The target is a type III secretion system chaperone from Hyphomicrobiales.

Target sequence: MSIDPTLATLIAELGGRMGLPSLSLDGDLSCALRFDRRSVVNIQYRPDRDMLWFFADLGVPAAGPAAYEDLLRGNFFWRSTLGATLSLSGDQPPHAIIALPVAWRGLDGARLATQLESFVNTAEDWAEVIADPGDGRSTASESLATGNEPMTFIRI

Starting minibinder sequence: QREANLRIIANVDLEALRQGVARFTFYVGGEEFEVSSRNAEEFVERLARLRAEGLLTDEQARRALRSIGNPRAEALYDELIRRAQ

Modelled complex:
């Protein structure tokens, strides 16, 4: 089953901006991208929801409870994840996963690329957090927290 | 059909953009190799061999070739398959 031509065009536009003129979701409804020889980010089309999912495997969290606590705090109102969700895979040992559903209808390639870039940076920051938890918290988390408020919401 | 696990990672970096060349990392059969969109003849021969060894299906090989976006590579693969026994 082929994907919606509008979605295919959007993915090709994204690819063109990144030097990947043949980028497509053919076959598995997904593609994998590595940025600057670092993290791999996946884009998957979900036909049942008519949405894209961005997601990345952040690796095995550091031993002990601190990494898990940081993941849970990171999910607090999505402020430290820019809307993405942090979770654990079913693997043994579990991997931390960051994922973001994306409503692609109405986006152009430039906007999709901006959202992807934001997601990649967030994923890389969180990979660092779970590898050295408790004090090496994500830069993305700090930028959101210093955005002018936030702990006030908790008291409500 | 053994080890049909094919993973294709498209590499996004400034060097590739400056050269106008897409680069891909392929994982198949526990091996890792990199190919560029400009110079894929060796990759095509490798895909044909992996297919002949039963490590890839024809569909997987063709998907890999489409991801590169090099029409000469796809044509070469078709020729190699036509001649294969």
């Amino acid at each position: 089953m082929s994907i919606d031509p509008t979605l295919a065009t959007l993915i090709a536009e994204l690819g063109g901006r990144m030097g990947l003129p043949s980028l497509s979701l053919d076959g598995d409804l997904s593609c994998a991208l590595r940025f600057d020889r670092r993290s791999v980010v996946n884009i998957q089309y979900r036909p049942d929801r008519d949405m894209l999912w961005f997601f990345a495997d952040l690796g095995v969290p550091a031993a002990g409870p601190a990494a898990y606590e940081d993941l849970l705090r990171g999910n607090f109102f999505w402020r430290s994840t820019l809307g993405a969700t942090l979770s654990l895979s079913g693997d043994q040992p579990p991997h931390a996963i960051i994922a973001l559903p994306v409503a692609w209808r109405g986006l152009d390639g430039a906007r999709l690329a901006t959202q992807l870039e934001s997601f990649v940076n967030t994923a890389e920051d969180w990979a660092e957090v779970i590898a050295d938890p408790g004090d090496g918290r994500s830069t993305a988390s700090e930028s959101l927290a210093t955005g002018n408020e936030p702990m006030t919401f908790i008291r409500i | 059909q053994r080890e049909a696990n094919l993973r294709i990672i498209a590499n996004v970096d400034l060097e590739a953009l400056r050269q106008g060349v897409a680069r891909f990392t392929f994982y198949v059969g526990g091996e890792e190799f990199e190919v560029s969109s400009r110079n894929a003849e060796e990759f095509v021969e490798r895909l044909a061999r992996l297919r002949a060894e039963g490590l890839l299906t024809d569909e997987q090989a063709r998907r890999a070739l489409r991801s590169i976006g090099n029409p000469r590579a796809e044509a070469l693969y078709d020729e190699l398959i036509r001649r294969a026994q």

All structures and binding outcomes described here are computed predictions, not measurements.

## Mutant 1: A10V

The change A10V lowers predicted affinity relative to the starting design. Binder A10 lies in the first strand, where its backbone hydrogen bonds to the backbones of target A32 and R34 and its methyl group rests against target L20. With valine, the binder cannot be placed on the target with confidence. Valine generally suits a strand, so a plausible explanation is that its branched side chain crowds this closely paired site. The starting sequence remains the working design.

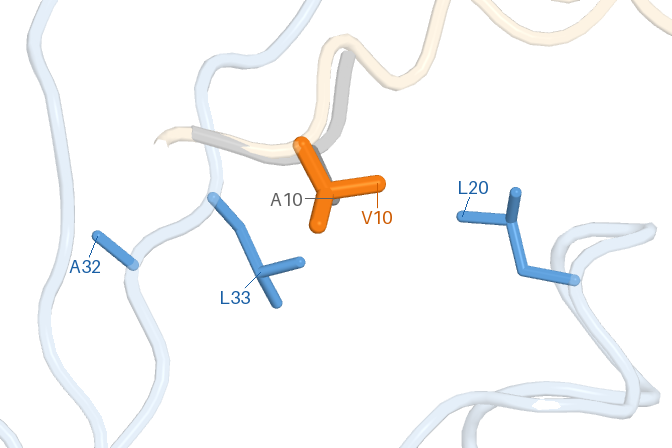
The A10V site, with the old side chain in gray, the new one in orange, and target L20, A32 and L33 in blue. In every panel, a dashed line is a polar contact in that particular model; the text follows the consensus of the predictions, so the two can differ.

## Mutant 2: D13P

Predicted affinity falls sharply with D13P. Binder D13 is a loop residue that only grazes target D36, and the mutant has no reliable bound model. Proline restricts the backbone and lacks an amide hydrogen. It may therefore distort neighboring binder V12, which makes backbone hydrogen bonds with target R34 and D36. D13 is retained.

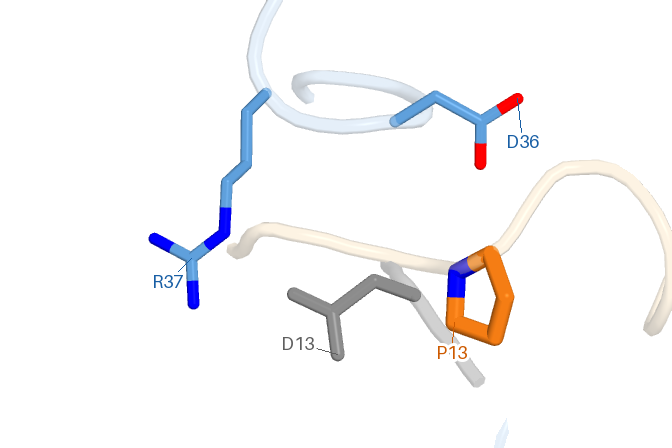
The D13P change beside target D36 and R37.

## Mutant 3: F24N

F24N is predicted to be very harmful. Binder F24, in the second strand, packs against target L20, whereas the asparagine mutant has no convincing placement on the target. A small polar amide is a poor partner for leucine, and losing the aromatic ring probably removes useful hydrophobic contact, perhaps also loosening the binder's own fold. The change is dropped.

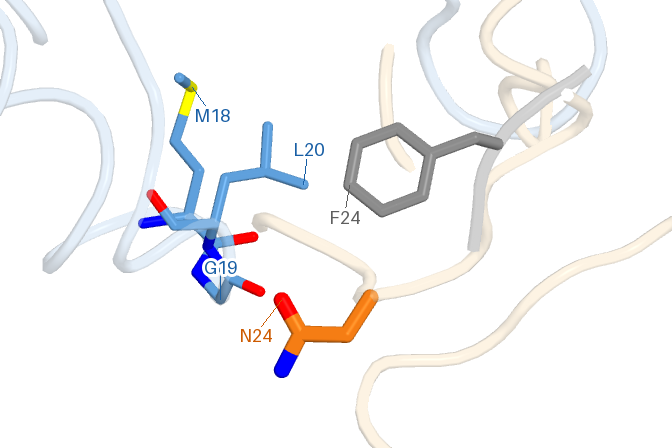
F24N superimposed on the working design's pose, with target M18, G19 and L20.

## Mutant 4: G69W

The G69W mutant ranks far lower than the working design. Binder G69 sits in a loop in marginal contact with target S22, and with tryptophan there the modelled complex becomes uncertain. The indole may be too large for the space, or the loop may need a backbone conformation that glycine adopts most easily. Glycine stays.

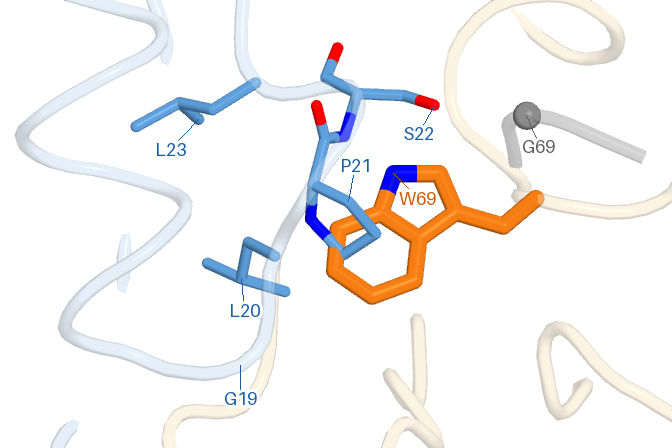
G69W overlaid on the working design's pose, alongside target G19, L20, P21, S22 and L23.

## Mutant 5: N11H

With N11H, predicted affinity rises. Binder N11, in the first strand, hydrogen bonds to target R34, while the histidine makes only glancing contact with target L20 and R34. Elsewhere, the salt bridge between binder R63, in the third helix, and target D28 disappears. These contacts do not explain the gain, although they suggest that neither lost interaction is essential. N11H is carried forward into the working design.

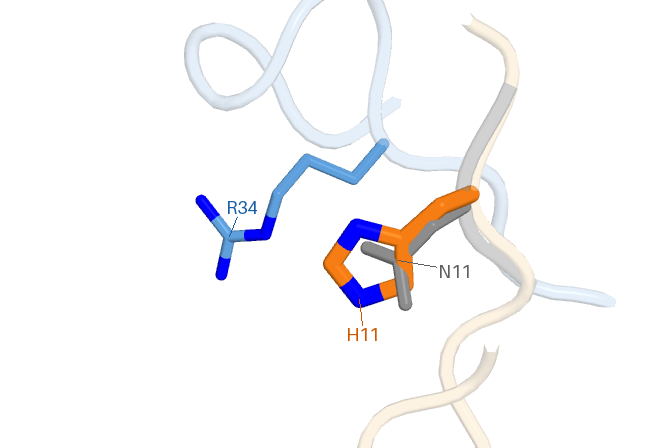
The N11H change next to target R34.

## Mutant 6: Y27R

Adding Y27R to the N11H design gives a large predicted loss. Binder Y27, in the second strand, lightly brushes target R34, and no dependable binding mode emerges once it becomes arginine. A new positive charge near that target arginine could be repelled, and the tyrosine ring may also help support the binder's sheet. The working design keeps Y27.

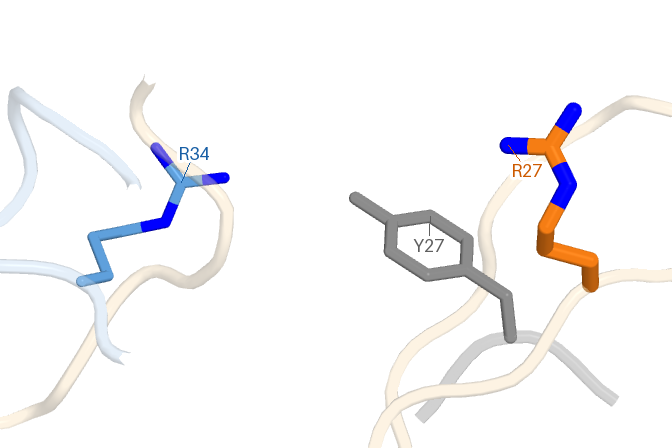
Y27R placed onto the working design's pose, near target R34.

## Mutant 7: H11W

Predicted affinity decreases steeply with H11W. Binder H11 has only slight contact with target L20 and R34, yet replacing it with tryptophan leaves the binder's position unresolved. Asparagine and histidine both support a modelled complex, which suggests that this strand position accepts a moderately sized polar side chain more readily than a bulky, mostly nonpolar one. Histidine is kept.

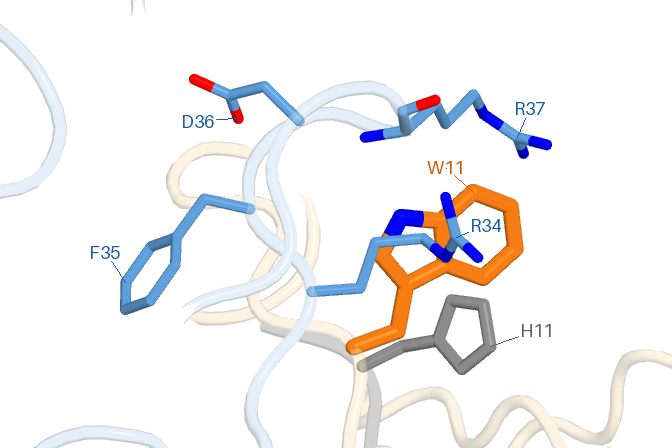
The H11W site with target R34, F35, D36 and R37.

## Mutant 8: G69H

G69H ranks far below the working design. In place of the faint contact between binder G69 and target S22, there is no trustworthy interface to examine. Histidine is smaller and more polar than tryptophan but also fares badly, so the difficulty is probably not peculiar to the indole. Both results fit a loop that needs glycine's flexibility or has no room for a ring, and G69 again stays.

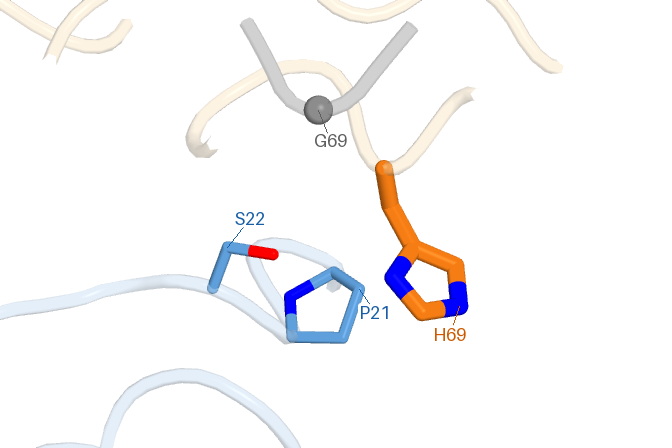
The G69H change near target P21 and S22.

## Mutant 9: A10S

A10S yields a predicted gain. Binder S10 preserves the alanine's packing against target L20 and its backbone hydrogen bonds with target A32 and R34. In addition, binder L14 now contacts target F153. Serine is small and unbranched, so it presumably fits where valine does not. No hydrogen bond from its hydroxyl to the target is seen, and the benefit may come indirectly from a shift in how the binder sits. The working design becomes A10S/N11H.

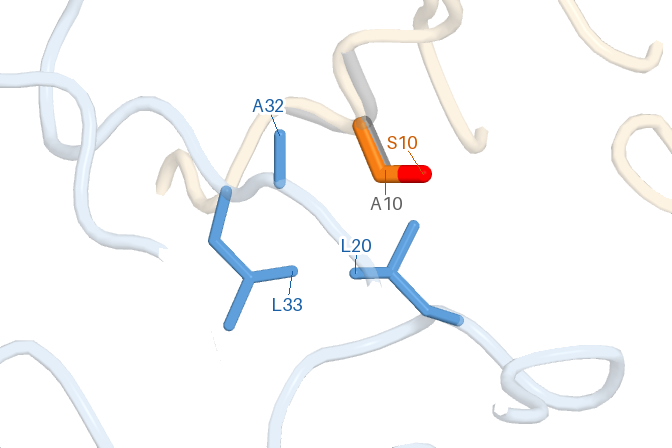
The A10S site with target L20, A32 and L33.

## Mutant 10: L17K

Predicted affinity increases when L17K is added. Binder L17, in the first helix, lies against target R155. The lysine instead runs along target R17, M18 and G19 and hydrogen bonds to the backbone of target R17, while the contact between binder L14 and target F153 is lost.

This part of the target is where a helix gives way to a loop. Helix ends of this kind expose backbone carbonyls, so lysine probably suits the site by offering an amino group at the tip of a nonpolar stem that can itself pack. The working design is now A10S/N11H/L17K.

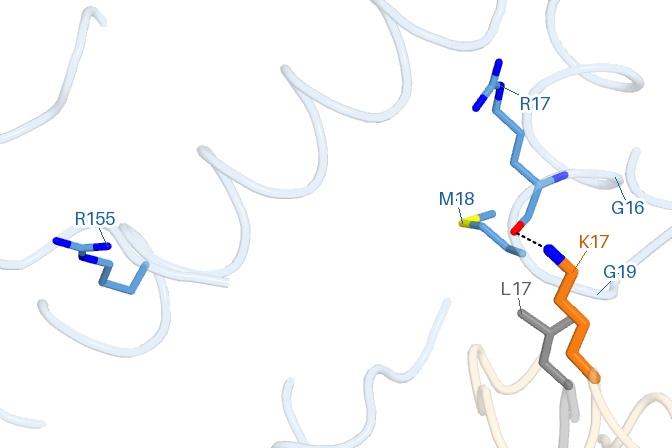
The L17K change with target G16, R17, M18, G19 and R155.

## Mutant 11: R18E

The charge reversal R18E is predicted to be strongly harmful. Binder R18, in the first helix, has no persistent contact with the target, and the mutant gives no well-defined complex, so direct contacts cannot account for the result. Glutamate might disturb interactions within the binder, for example by drawing the adjacent K17 away from the target, but this is conjecture. The change is not adopted.

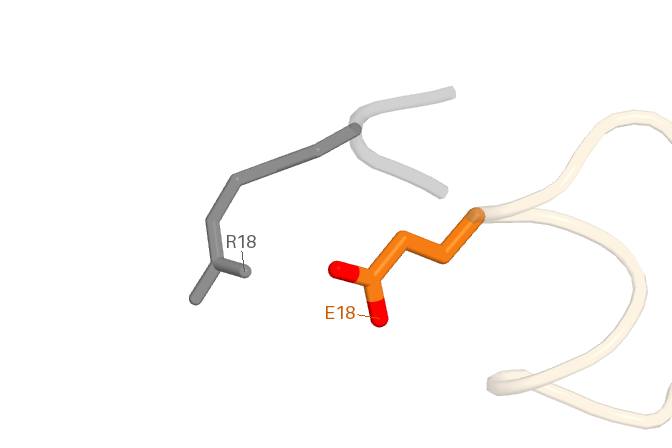
R18E superimposed on the working design's pose, with no target residue near enough to be drawn.

## Mutant 12: S10E

S10E causes a large fall in predicted affinity. The binder's new glutamate packs against target R34, keeps the backbone hydrogen bond to it, and forms a salt bridge with target R37. However, it gives up the serine's backbone hydrogen bond with target A32 and its packing against target L20. The salt bridge apparently cannot make up for the weakened strand pairing. Together with the valine result, this points to a need for a small residue, and S10 is retained.

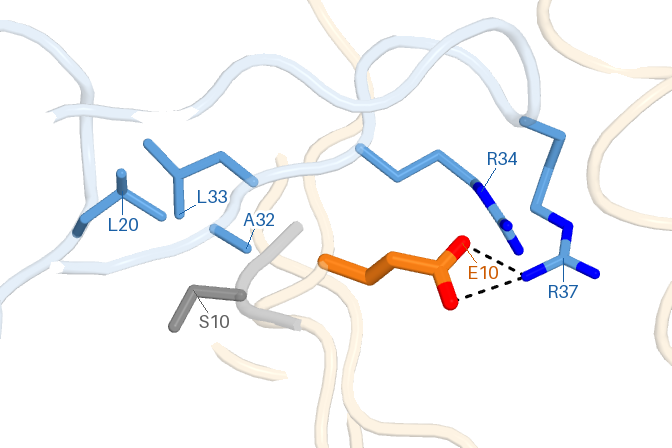
The S10E site with target L20, A32, L33, R34 and R37.

## Mutant 13: A22T

The A22T mutant ranks lower than the working design. Binder A22 is a loop residue that skims target G19 and L20, and threonine packs more fully against that leucine. Binder I9 also gains contact with target A32, and binder E34 forms a salt bridge with target R37, but binder K17 no longer packs against target R17. The branched side chain may shift the binder enough to unseat the lysine, at a cost that the added contacts do not repay. Alanine is kept.

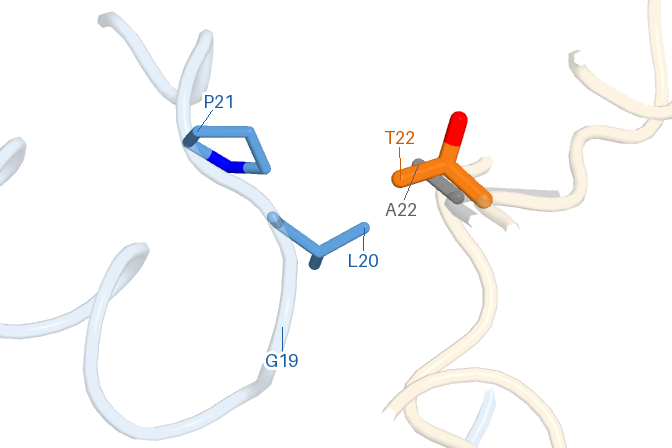
The A22T change beside target G19, L20 and P21.

## Mutant 14: A22Y

A22Y brings a large predicted loss. Where binder A22 just reaches target G19 and L20, tyrosine leaves no credible bound arrangement. The penalty grows from threonine to tyrosine, as would be expected if the binder loop passes too close to the target loop to admit much more than a methyl group. The working design is unchanged.

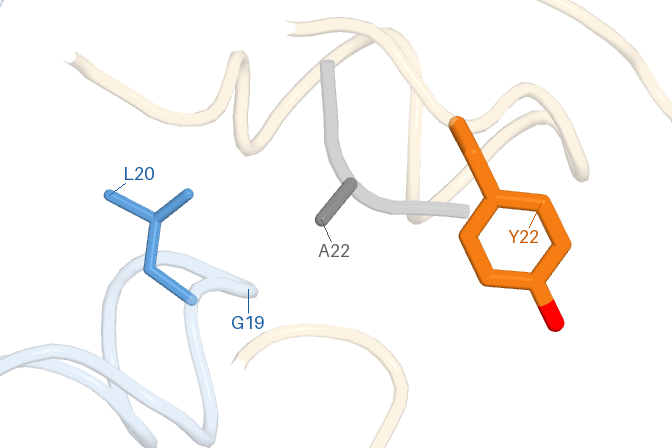
A22Y overlaid on the working design's pose, with target G19 and L20.

## Mutant 15: V12M

Predicted affinity falls markedly with V12M. Binder V12, in the first strand, sits against a hydrophobic patch formed by target M18, L33 and F35, and its backbone hydrogen bonds with that of target R34. Methionine is also nonpolar, but the mutant cannot be positioned reliably. Hydrophobicity alone thus seems insufficient, and a long, flexible side chain may hold the strand less well than compact valine. V12 stays.

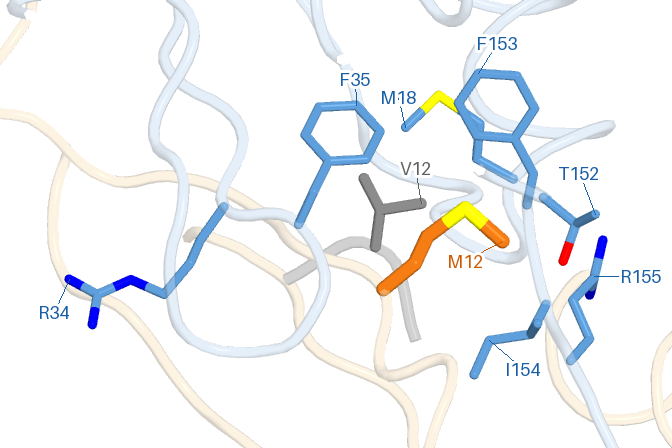
The V12M site with target M18, R34, F35 and the segment from T152 to R155.

## Mutant 16: V12F

V12F is predicted to be harmful, though less so than V12M. Binder F12 keeps the contacts with target M18 and F35, loses target L33, and reaches target M151 and F153. Its backbone hydrogen bonds with target D36 as well as R34. As in A22T, binder K17 stops packing against target R17. The rigid ring may suit the strand and the patch better than methionine does, while its bulk displaces the contacts that valine allows. The change is not carried forward.

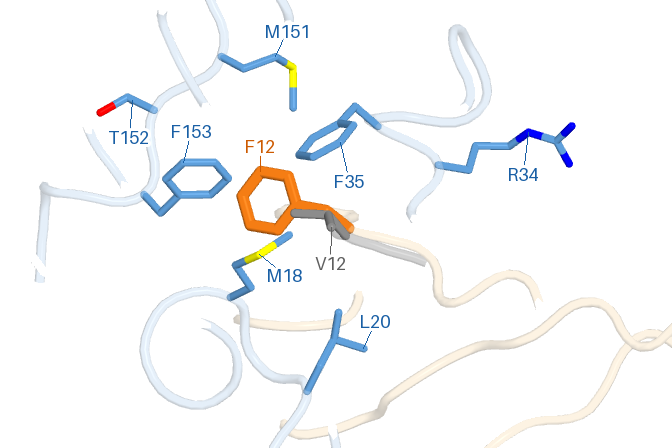
The V12F change among target M18, L20, R34, F35, M151, T152 and F153.

## The resulting design

The best design overall is A10S/N11H/L17K. It ranks far higher than the starting design, and its interface is predicted with confidence.

Final sequence: QREANLRIISHVDLEAKRQGVARFTFYVGGEEFEVSSRNAEEFVERLARLRAEGLLTDEQARRALRSIGNPRAEALYDELIRRAQ

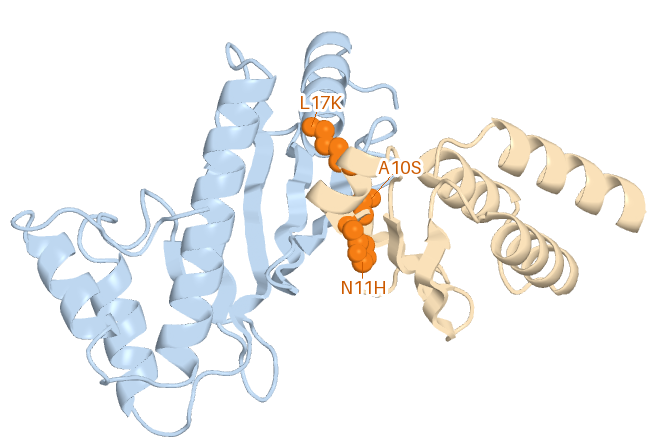
The whole final complex, with the target in pale blue, the binder in pale orange, and the side chains changed by A10S/N11H/L17K as orange spheres.

## What the predictions favor

The predictions favor a binder strand that pairs, backbone to backbone, with the target strand at A32 and R34. Along it, binder I9 provides a nonpolar side chain against target R34 and V40, although no alternative is tested there. Binder position 10 needs a small residue beside target L20, with serine ranking above alanine. Binder position 12 is best served by compact, hydrophobic valine against target M18, L33 and F35. Between them, histidine is the preferred residue of those tried at position 11, despite making little contact.

Outside this strand, the predictions favor lysine at binder position 17, where it lies along target R17 to G19 and hydrogen bonds to the backbone at the helix end. They also favor keeping the binder's aromatic F24 and Y27, its small A22 and G69, and R18, so a residue with little or no target contact is not necessarily free to vary.

The binder changes to avoid are branched or long side chains at position 10, larger ones at 12, 22 and 69, tryptophan at 11, proline at 13 and charge reversal at 18. Extra contacts, including salt bridges to target R37, bring no predicted benefit in mutants that also lose strand pairing or part of the packing of binder K17.